Sequence variants of a nanobody against a Peronosporaceae GST N-terminal domain-containing protein

Target, a GST N-terminal domain-containing protein from Peronosporaceae (possibly a single domain of it): MSTPAPLPQLYIYDHCPFCCRARVALGLKQVKYDVLFLANHDEATPIALVGSKQAPILVPVGEKPFPESWDIVSYVDTHYGGAPILKEASGREDLGKWIDTAMPLLVTLYLPRFHAAPLPEFTLRESRDYFKAKKEKSFGSFSDNIAKSPELVAQVNQLLLQLEPMLHSNHSVNAELSYDDLDLFGRLRGLTLVKGVEWPAKVRAFLEFFSEAGDVPLYDNVVKI

Starting nanobody binder, numbered sequentially along the chain: EVQLVESGGGLVQPGGSLRLSCAASGFPFGAFRMSWVRQAPGKGLEWVATINTYGNKKDYVDSVQGRFTISRDNAKKSLYLQMNSLRAEDTAVYYCARVRENIPFTPDGVVKRGQGTLVTVSS

In silico complex, binder last:
């Protein structure tokens, strides 16, 4: 019986920074694969695949499903598209300090905006409600966090100016392509939903490069709030 | 294959010091948060310390705060625990552990651990 060749499957949420790492790795290695968006409240599907509710999950052709974004990146880099192309994370102290300072602000800004955005994981009201209930426990009221946005955006804009000289080029954190690129892209993408963010030219070019390479659209066409 | 191999345990007097090491292989070590966990005789597993991928954010259980220091060397794929001012209640098997990524900033979520190294604090 003649059938089309099966493809690797990647189970994701569109908003998820960890999922972005996997998507960009697959794009950089020019892998053809199926993207499968999970409903955000769906516990049964990820539990059946890997025993717990998590994303991303990769299902290689003829192999067992597995989670953990960096394990997926490593698998993709070593098993597809010829020789590995990604250097391991650099361990740069300047980048680590920037991330630690920025991430609380970034999370506060983008979680309410993920909730509001027309994303495939939130097609059902139940998924939208599930996400809000879960994230507000850890990160505070979405409405309060939206109200704080002008002050937080001002701080983020200063942090982005500090980030710009840390980038080696318009398309790389370090001299060589590395895990740091995928990590930073995933952390920054959600800010493209945030009104008032002012992108330094090099940082914006970096985002656009990896958005194109991974076929992971930025949120430019979504109404910013 | 993911491997974590702990070493540096031994017998030490109260107030003494030990430095534990963990050699990692089979995974991209620098991309993962790492923890030390311990199991005292007849007790369950207790979280001790966690370090982020860059090595600049470290969290400790209250009972070891100020006495233990977690560190890592990503180039050598190694995790360390400097244990000072040791007490009898620190007696345990200590394990190096890789932590699940989707529980950031928490002590939970051990995915893999090594065989452990025994620390005995006794007169």
């Amino acid at each position: 019986m003649s059938t089309p060749a099966p493809l690797p499957q990647l189970y994701i949420y569109d908003h998820c920074p960890f999922c972005c790492r996997a998507r960009v790795a697959l794009g950089l290695k020019q892998v053809k694969y199926d993207v499968l968006f999970l409903a955000n409240h769906d516990e049964a599907t990820p539990i059946a695949l890997v025993g717990s509710k998590q994303a991303p999950i990769l299902v290689p052709v003829g192999e067992k499903p597995f989670p953990e974004s960096w394990d997926i990146v490593s698998y993709v880099d070593t098993h597809y598209g010829g020789a590995p192309i990604l250097k391991e994370a650099s361990g740069r102290e300047d980048l680590g300090k920037w991330i630690d300072t920025a991430m609380p602000l970034l999370v506060t800004l983008y979680l309410p905006r993920f909730h509001a955005a027309p994303l495939p994981e939130f097609t059902l009201r139940e998924s939208r409600d599930y996400f809000k209930a879960k994230k507000e426990k850890s990160f505070g009221s979405f409405s309060d966090n939206i109200a704080k946005s002008p002050e937080l955006v001002a701080q983020v804009n200063q942090l982005l100016l500090q980030l710009e000289p840390m980038l080696h080029s318009n398309h790389s954190v370090n001299a060589e392509l590395s895990y740091d690129d995928l990590d930073l892209f995933g952390r920054l993408r959600g800010l493209t939903l945030v009104k008032g963010v002012e992108w330094p030219a090099k940082v914006r070019a970096f985002l656009e490069f990896f958005s194109e390479a991974g076929d992971v659209p930025l949120y430019d066409n979504v109404v910013k709030i | 294959e993911v491997q974590l191999v702990e070493s540096g345990g031994g017998l030490v007097q109260p107030g003494g010091s030990l430095r534990l090491s963990c050699a990692a292989s089979g995974f991209p070590f620098g991309a993962f948060r790492m923890s030390w966990v311990r199991q005292a005789p007849g007790k369950g597993l207790e979280w001790v310390a966690t370090i982020n991928t860059y090595g600049n954010k470290k969290d400790y259980v209250d009972s070891v705060q100020g006495r233990f220091t977690i560190s890592r060397d990503n180039a050598k794929k190694s995790l360390y625990l400097q244990m000072n001012s040791l007490r009898a209640e620190d007696t345990a098997v200590y394990y190096c552990a890789r932590v699940r990524e989707n529980i950031p900033f928490t002590p939970d979520g051990v995915v893999k651990r090594g065989q452990g190294t025994l620390v005995t604090v006794s007169s």

All structures and binding outcomes described here were predicted computationally, and none was measured.

Trial 1. For T53Q, predicted binding was improved relative to the starting sequence. Thr53, in the binder's CDR2, had no stable contact with the target, whereas Gln53 just reached target Asp183 and Arg187. A longer, neutral polar side chain may have suited this pair of opposite charges, although such marginal contact explained the gain only weakly. The edit was kept in the parent sequence, meaning the best design so far, on which each new trial was built.

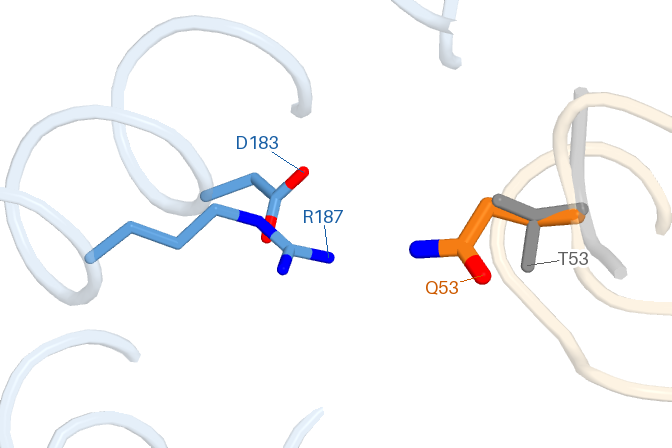
Close-up of T53Q with target Asp183 and Arg187, showing the old side chain in gray, the new one in orange and the target residues in blue. Throughout, dashed lines are the polar contacts of just the one model drawn; the discussion ignores those that don't recur across predictions.

Trial 2. The predicted affinity of P28L+A31L was lower than that of the parent sequence. In CDR1, Pro28 had rested against target Ser74 and Tyr179, while Leu28 kept Tyr179 and exchanged Ser74 for Glu88. Leu31, like Ala31, lay against target Trp70 and Tyr179 and hydrogen-bonded to Trp70 through its backbone. The added hydrophobic bulk thus seemed to bring little new contact, but the loss could not be assigned to either edit. Neither was kept.

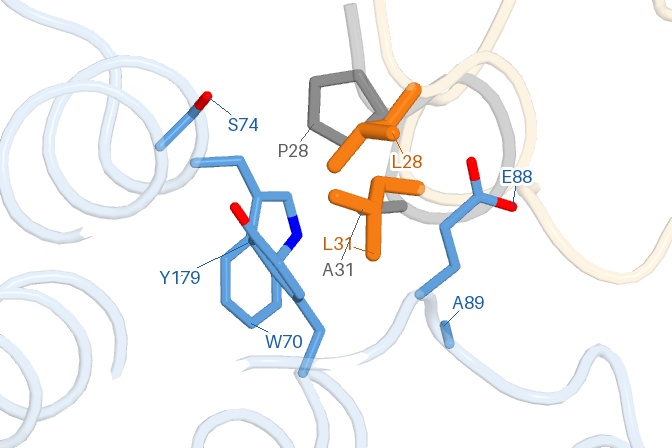
Close-up of P28L+A31L with target Trp70, Ser74, Glu88 and Tyr179.

Trial 3. Introduced into the parent sequence, E101V produced a large loss in predicted binding. Glu101, in CDR3, had formed a salt bridge with target Arg21, hydrogen-bonded to the side chain and backbone of Ser69, and contacted Phe18 and Glu68. With Val101, the binder could not be placed reliably on the target. Valine is short and nonpolar, so removal of the carboxylate that served Arg21 and Ser69 was the likely cause. Glu101 was retained.

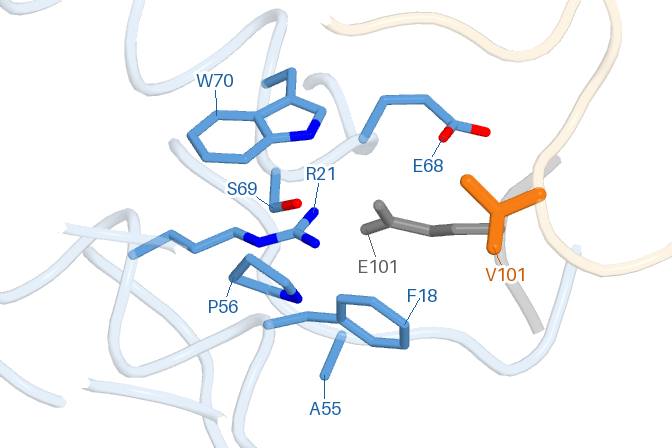
Close-up of E101V with target Phe18, Arg21, Glu68 and Ser69.

Trial 4. Computed affinity following P28W+F32R turned out far lower than that of the parent sequence. Binder Pro28 had contacted target Ser74 and Tyr179, and its CDR1 neighbor Phe32 had lain against target Trp70 and Asp71. The variant gave no dependable binding arrangement from which to read new contacts. The bulky indole at position 28, the new charge at position 32, or both may have disturbed the fit of the loop. Both edits were dropped.

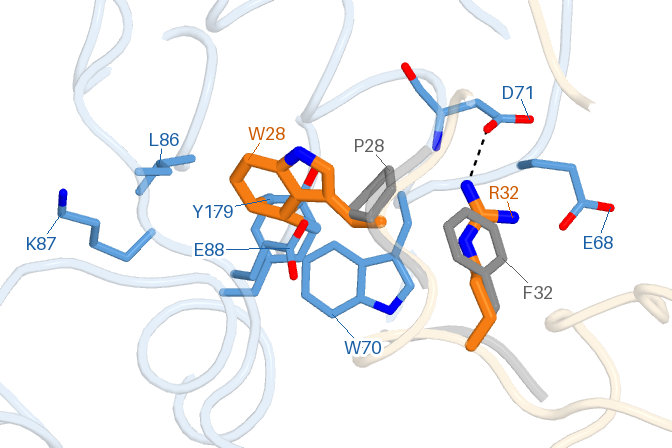
Close-up of P28W+F32R with target Trp70, Asp71, Glu88 and Tyr179.

Trial 5. Bearing F32G, the binder was predicted to bind about as strongly as the parent sequence. The contacts of Phe32 with target Trp70 and Asp71 shrank to a glancing approach to Trp70. Elsewhere, binder Pro28 gained contact with target Trp70 and binder Val111 with target Glu68, while binder Glu101 lost its hydrogen bond to the backbone of target Ser69. The aromatic ring appeared dispensable, perhaps because other residues compensated. The edit was not carried forward.

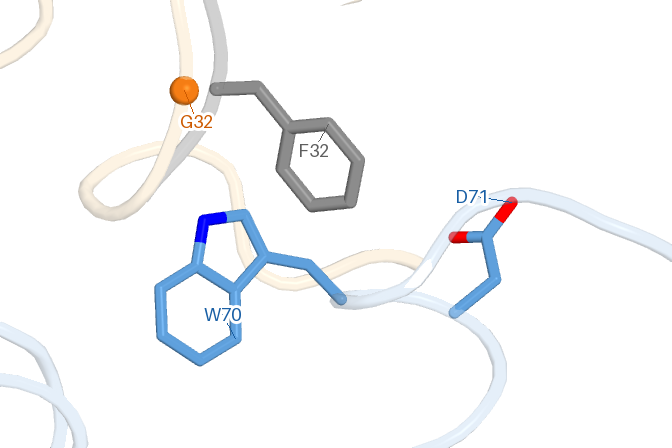
Close-up of F32G with target Trp70 and Asp71.

Trial 6. Variant R100N had a modelled affinity similar to that of the parent sequence. In CDR3, Arg100 had hydrogen-bonded to target Ser52, whereas Asn100 bonded to target Gln54 and Glu68. Binder Val111 also settled against Glu68. These polar target loops apparently offered alternative partners, so that one set of hydrogen bonds could replace another. Arg100 stayed in place.

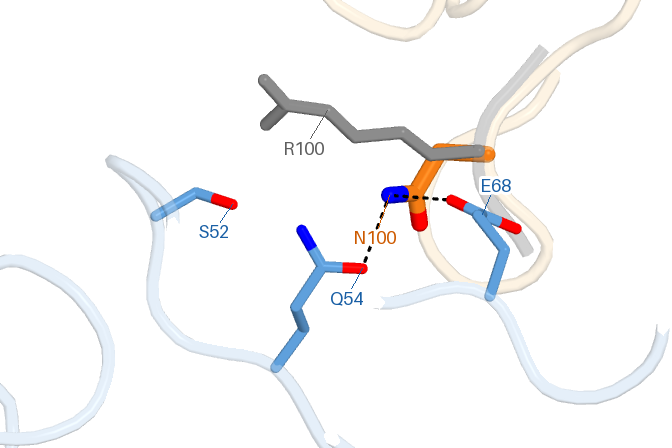
Close-up of R100N with target Ser52, Gln54 and Glu68.

Trial 7. For N56T, predicted binding was greatly improved relative to the parent sequence. Before the edit, Asn56 in CDR2 had hydrogen-bonded to the backbone of target Gly96. Thr56 instead nestled against Glu93, Gly96 and Lys97 on the same target helix and hydrogen-bonded to Asp100, which also gained a hydrogen bond from binder Asn52. Glycine leaves a shallow hollow on a helix surface, and the compact, branched threonine probably fitted there while presenting its hydroxyl to the aspartate. N56T joined T53Q in the parent sequence.

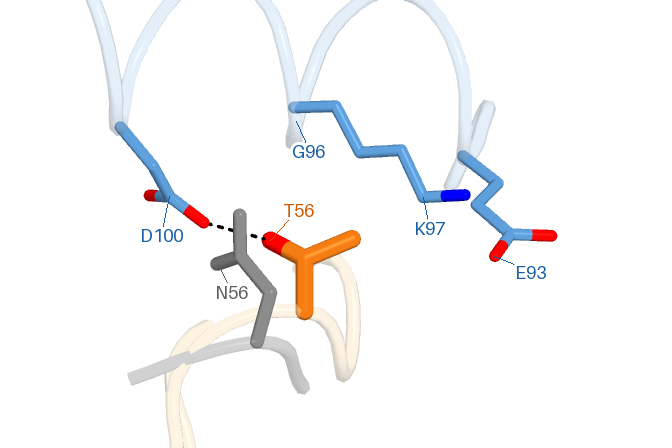
Close-up of N56T with target Glu93, Gly96, Lys97 and Asp100.

Trial 8. The predicted affinity of P28R was essentially unaltered from that of the parent sequence. Binder Arg28 kept the proline's contact with target Tyr179, gave up Ser74 and formed a salt bridge with Glu88. At the same time, Lys77 of the binder framework lost its own salt bridge to Glu88. The arginine seemed merely to take over an acidic partner that was already engaged, and the edit was not adopted.

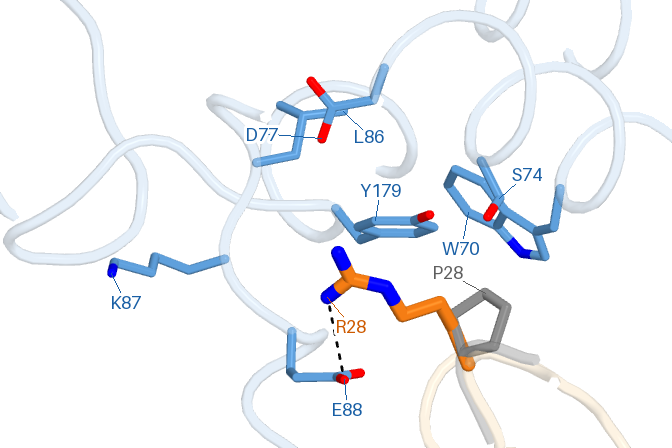
Close-up of P28R with target Ser74, Glu88 and Tyr179.

Trial 9. Introduced into the parent sequence, E101N caused a large loss in computed binding. Binder Asn101 still touched target Phe18, but the salt bridge to Arg21 and the hydrogen bonds to Ser69 were gone. Binder Asn102 also lost its contact with Phe18. Polarity alone was apparently insufficient here, since asparagine lacks both the reach and the negative charge of glutamate. The edit was discarded.

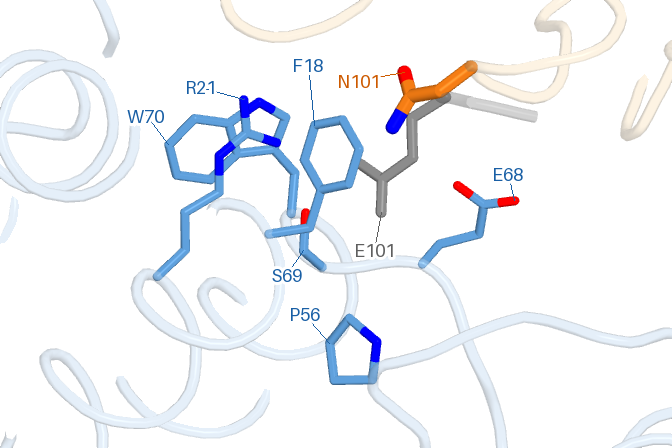
Close-up of E101N with target Phe18, Arg21, Glu68 and Ser69.

Trial 10. Predicted affinity following Y54I+T56N turned out far below that of the parent sequence. Tyr54, in CDR2, had covered target Gly91, Leu95, Gly96 and Ile99 and hydrogen-bonded to Asp183, while Ile54 reached only Gly91. Binder Asn56 gave up the threonine's fit against the helix and merely grazed target Asp100. Hydrogen bonds from binder Ala31 and Asn52 also disappeared, and a new salt bridge between binder Lys57 and target Asp100 did not make up the difference. Because T56N reversed the large gain of trial 7, the separate cost of Y54I remained unknown. Neither edit was retained.

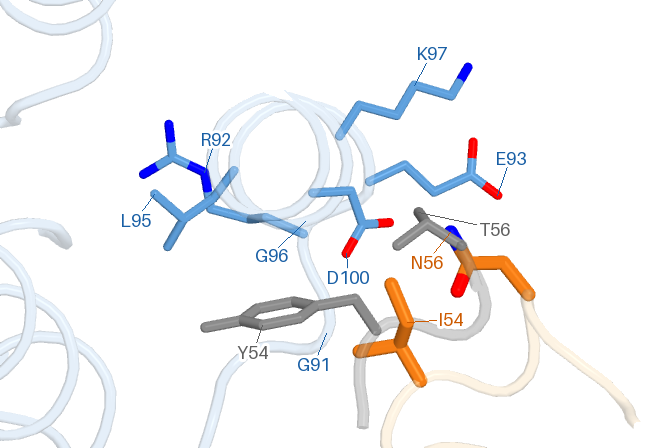
Close-up of Y54I+T56N with target Gly91, Leu95, Gly96 and Asp100.

Trial 11. Bearing N102D, the binder was expected to bind with much the same strength as the parent sequence. Asn102, in CDR3, had leaned on target Phe18, whereas Asp102 only brushed target Lys53. Binder Arg100 gained a hydrogen bond to the Lys53 backbone and a contact with target Gln54, while binder Glu101 lost its bond to the backbone of target Ser69. These small changes plausibly cancelled out, and the parent sequence was left as it was.

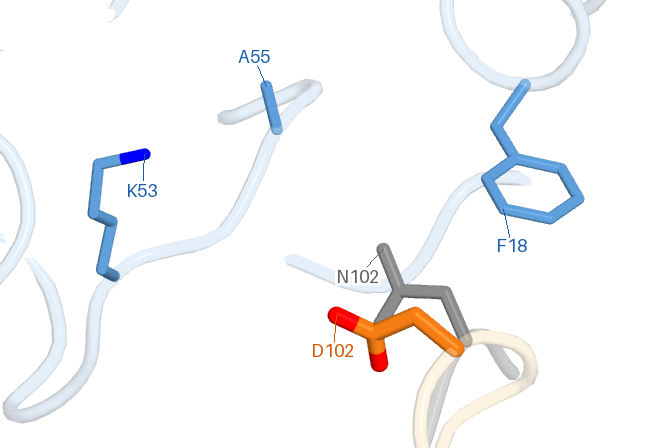
Close-up of N102D with target Phe18, Lys53 and Ala55.

Trial 12. Variant T56Q had a far lower predicted affinity than the parent sequence. Binder Gln56 remained against target Gly96 and Lys97 and hydrogen-bonded to the backbones of Glu93 and Lys97, but it lacked the threonine's hydrogen bond to Asp100. The longer, more flexible side chain probably matched this shallow surface less well despite its new polar contacts. Thr56 was retained.

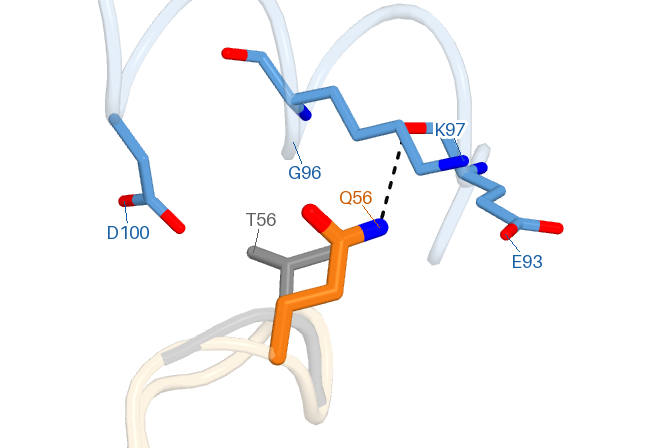
Close-up of T56Q with target Glu93, Gly96, Lys97 and Asp100.

Trial 13. For T56Y+E101F, modelled binding was greatly weakened relative to the parent sequence. Binder Tyr56 kept the threonine's partners, including target Asp100, and added hydrogen bonds to the backbones of target Gly96 and Lys97. Binder Phe101 made no lasting contact, forfeiting the links to target Arg21 and Ser69. Binder Ala31 and Asn52 also lost their hydrogen bonds, and binder Tyr54 separated from target Leu95. Trials 3 and 9 suggested that removing Glu101 could suffice for such a loss, leaving the effect of Tyr56 unresolved. Both edits were discarded.

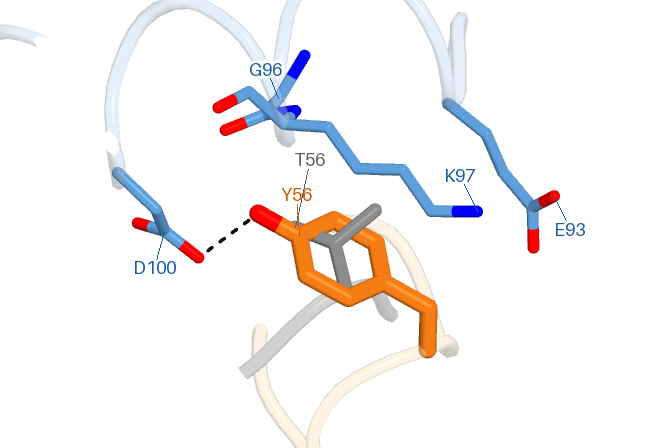
Close-up of T56Y with target Glu93, Gly96, Lys97 and Asp100.

Trial 14. The predicted affinity of E101R was severely compromised compared with that of the parent sequence. Of the glutamate's target partners, binder Arg101 retained only Phe18, and binder Asn102 lost its contact with that ring. Although Glu101 had sat near the like charge of target Glu68, reversing the charge created no salt bridge there. Pairing with target Arg21 and Ser69 appeared to matter much more than relieving that repulsion. Glu101 was again retained.

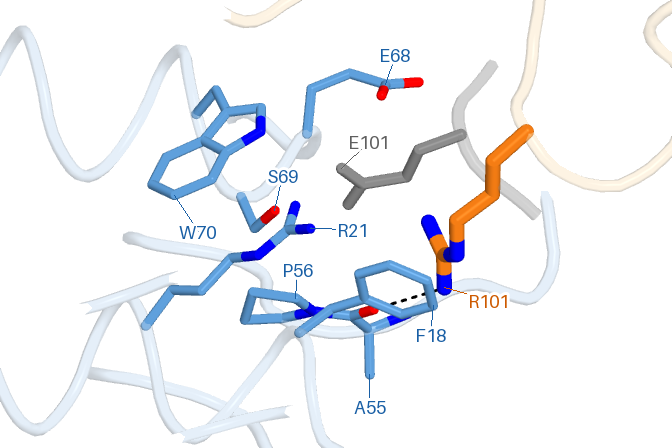
Close-up of E101R with target Phe18, Arg21, Glu68 and Ser69.

Trial 15. Introduced into the parent sequence, T56R produced a large loss in predicted binding. Binder Arg56 formed a salt bridge with target Asp100 and stayed against Lys97, but no longer contacted Glu93 or Gly96. Nearby, binder Tyr54 lost contact with target Gly91 and Leu95. The long side chain may have held CDR2 away from the helix, at a cost that the complementary charge could not repay. The edit was not kept.

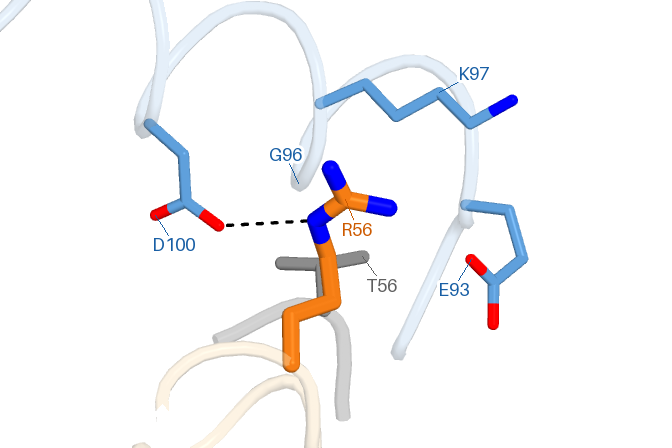
Close-up of T56R with target Glu93, Gly96, Lys97 and Asp100.

Trial 16. Computed affinity following N102D+V111D turned out higher than that of the parent sequence. In CDR3, Asn102 had contacted target Phe18, and Val111 had only skimmed target Glu68. Both new aspartates lay near Glu68, with Asp111 also near target Asp71, and binder Glu101 gained close contact with Glu68. Like charges ordinarily repel, so these contacts did not explain the improvement. N102D alone had been neutral in trial 11, which pointed to V111D, acting either by itself or together with Asp102. Both edits were kept.

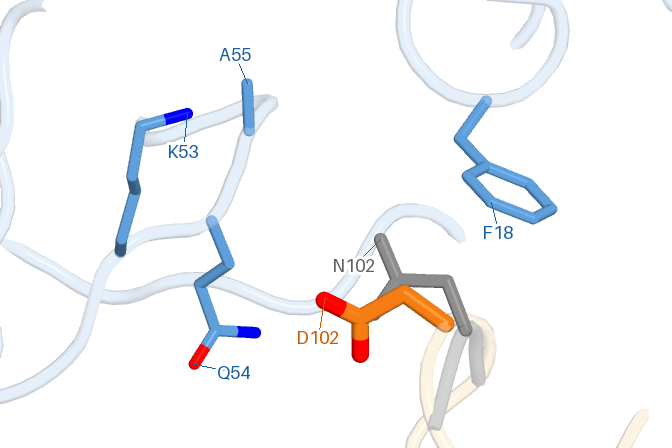
Close-up of N102D with target Phe18, Lys53, Gln54 and Ala55.

The best design overall carried T53Q+N56T+N102D+V111D. It was predicted to bind far better than the starting nanobody, and its interface was modelled with confidence.

Final sequence: EVQLVESGGGLVQPGGSLRLSCAASGFPFGAFRMSWVRQAPGKGLEWVATINQYGTKKDYVDSVQGRFTISRDNAKKSLYLQMNSLRAEDTAVYYCARVREDIPFTPDGVDKRGQGTLVTVSS

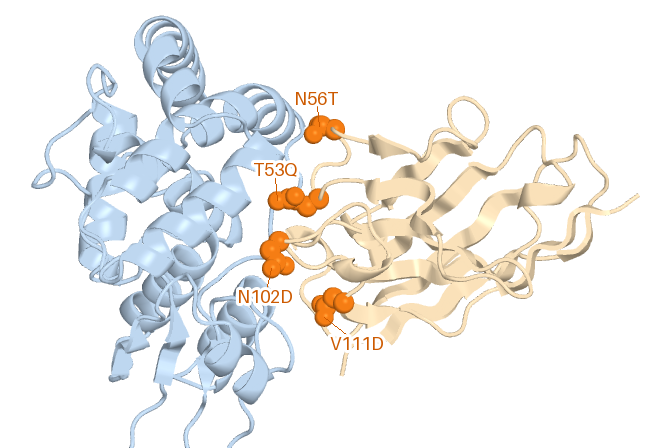
The whole final complex, with the target in pale blue, the binder in pale orange and the side chains that differ from the start as orange spheres.

Against this target, the predictions most clearly favored glutamate at binder position 101 and threonine at position 56. Glu101 appeared to supply the charge and reach needed for target Arg21 and Ser69, and valine, asparagine and arginine were each far worse. Thr56 combined a compact fit over target Gly96 with a hydrogen bond to Asp100, and it far outranked asparagine, glutamine and arginine. Beside it, binder Tyr54 offered an aromatic ring to target Leu95 and Ile99 and a hydrogen bond to Asp183, although it was never edited alone. Glutamine at position 53 and the aspartate pair at 102 and 111 were also favored, for less evident reasons.

The rest of the modelled interface included the compact binder residues Pro28 and Ala31 against target Trp70, Ser74 and Tyr179, with salt bridges from binder Lys77 to target Glu88 and from binder Arg98 to target Asp71. Binder positions 28, 32, 100 and 102 each tolerated the single edit tried, whereas both double edits in CDR1 were unfavorable. Above all, the predictions argued against removing the carboxylate at position 101, placing long side chains such as glutamine or arginine at position 56, and trading a close fit on the target helix for a new salt bridge.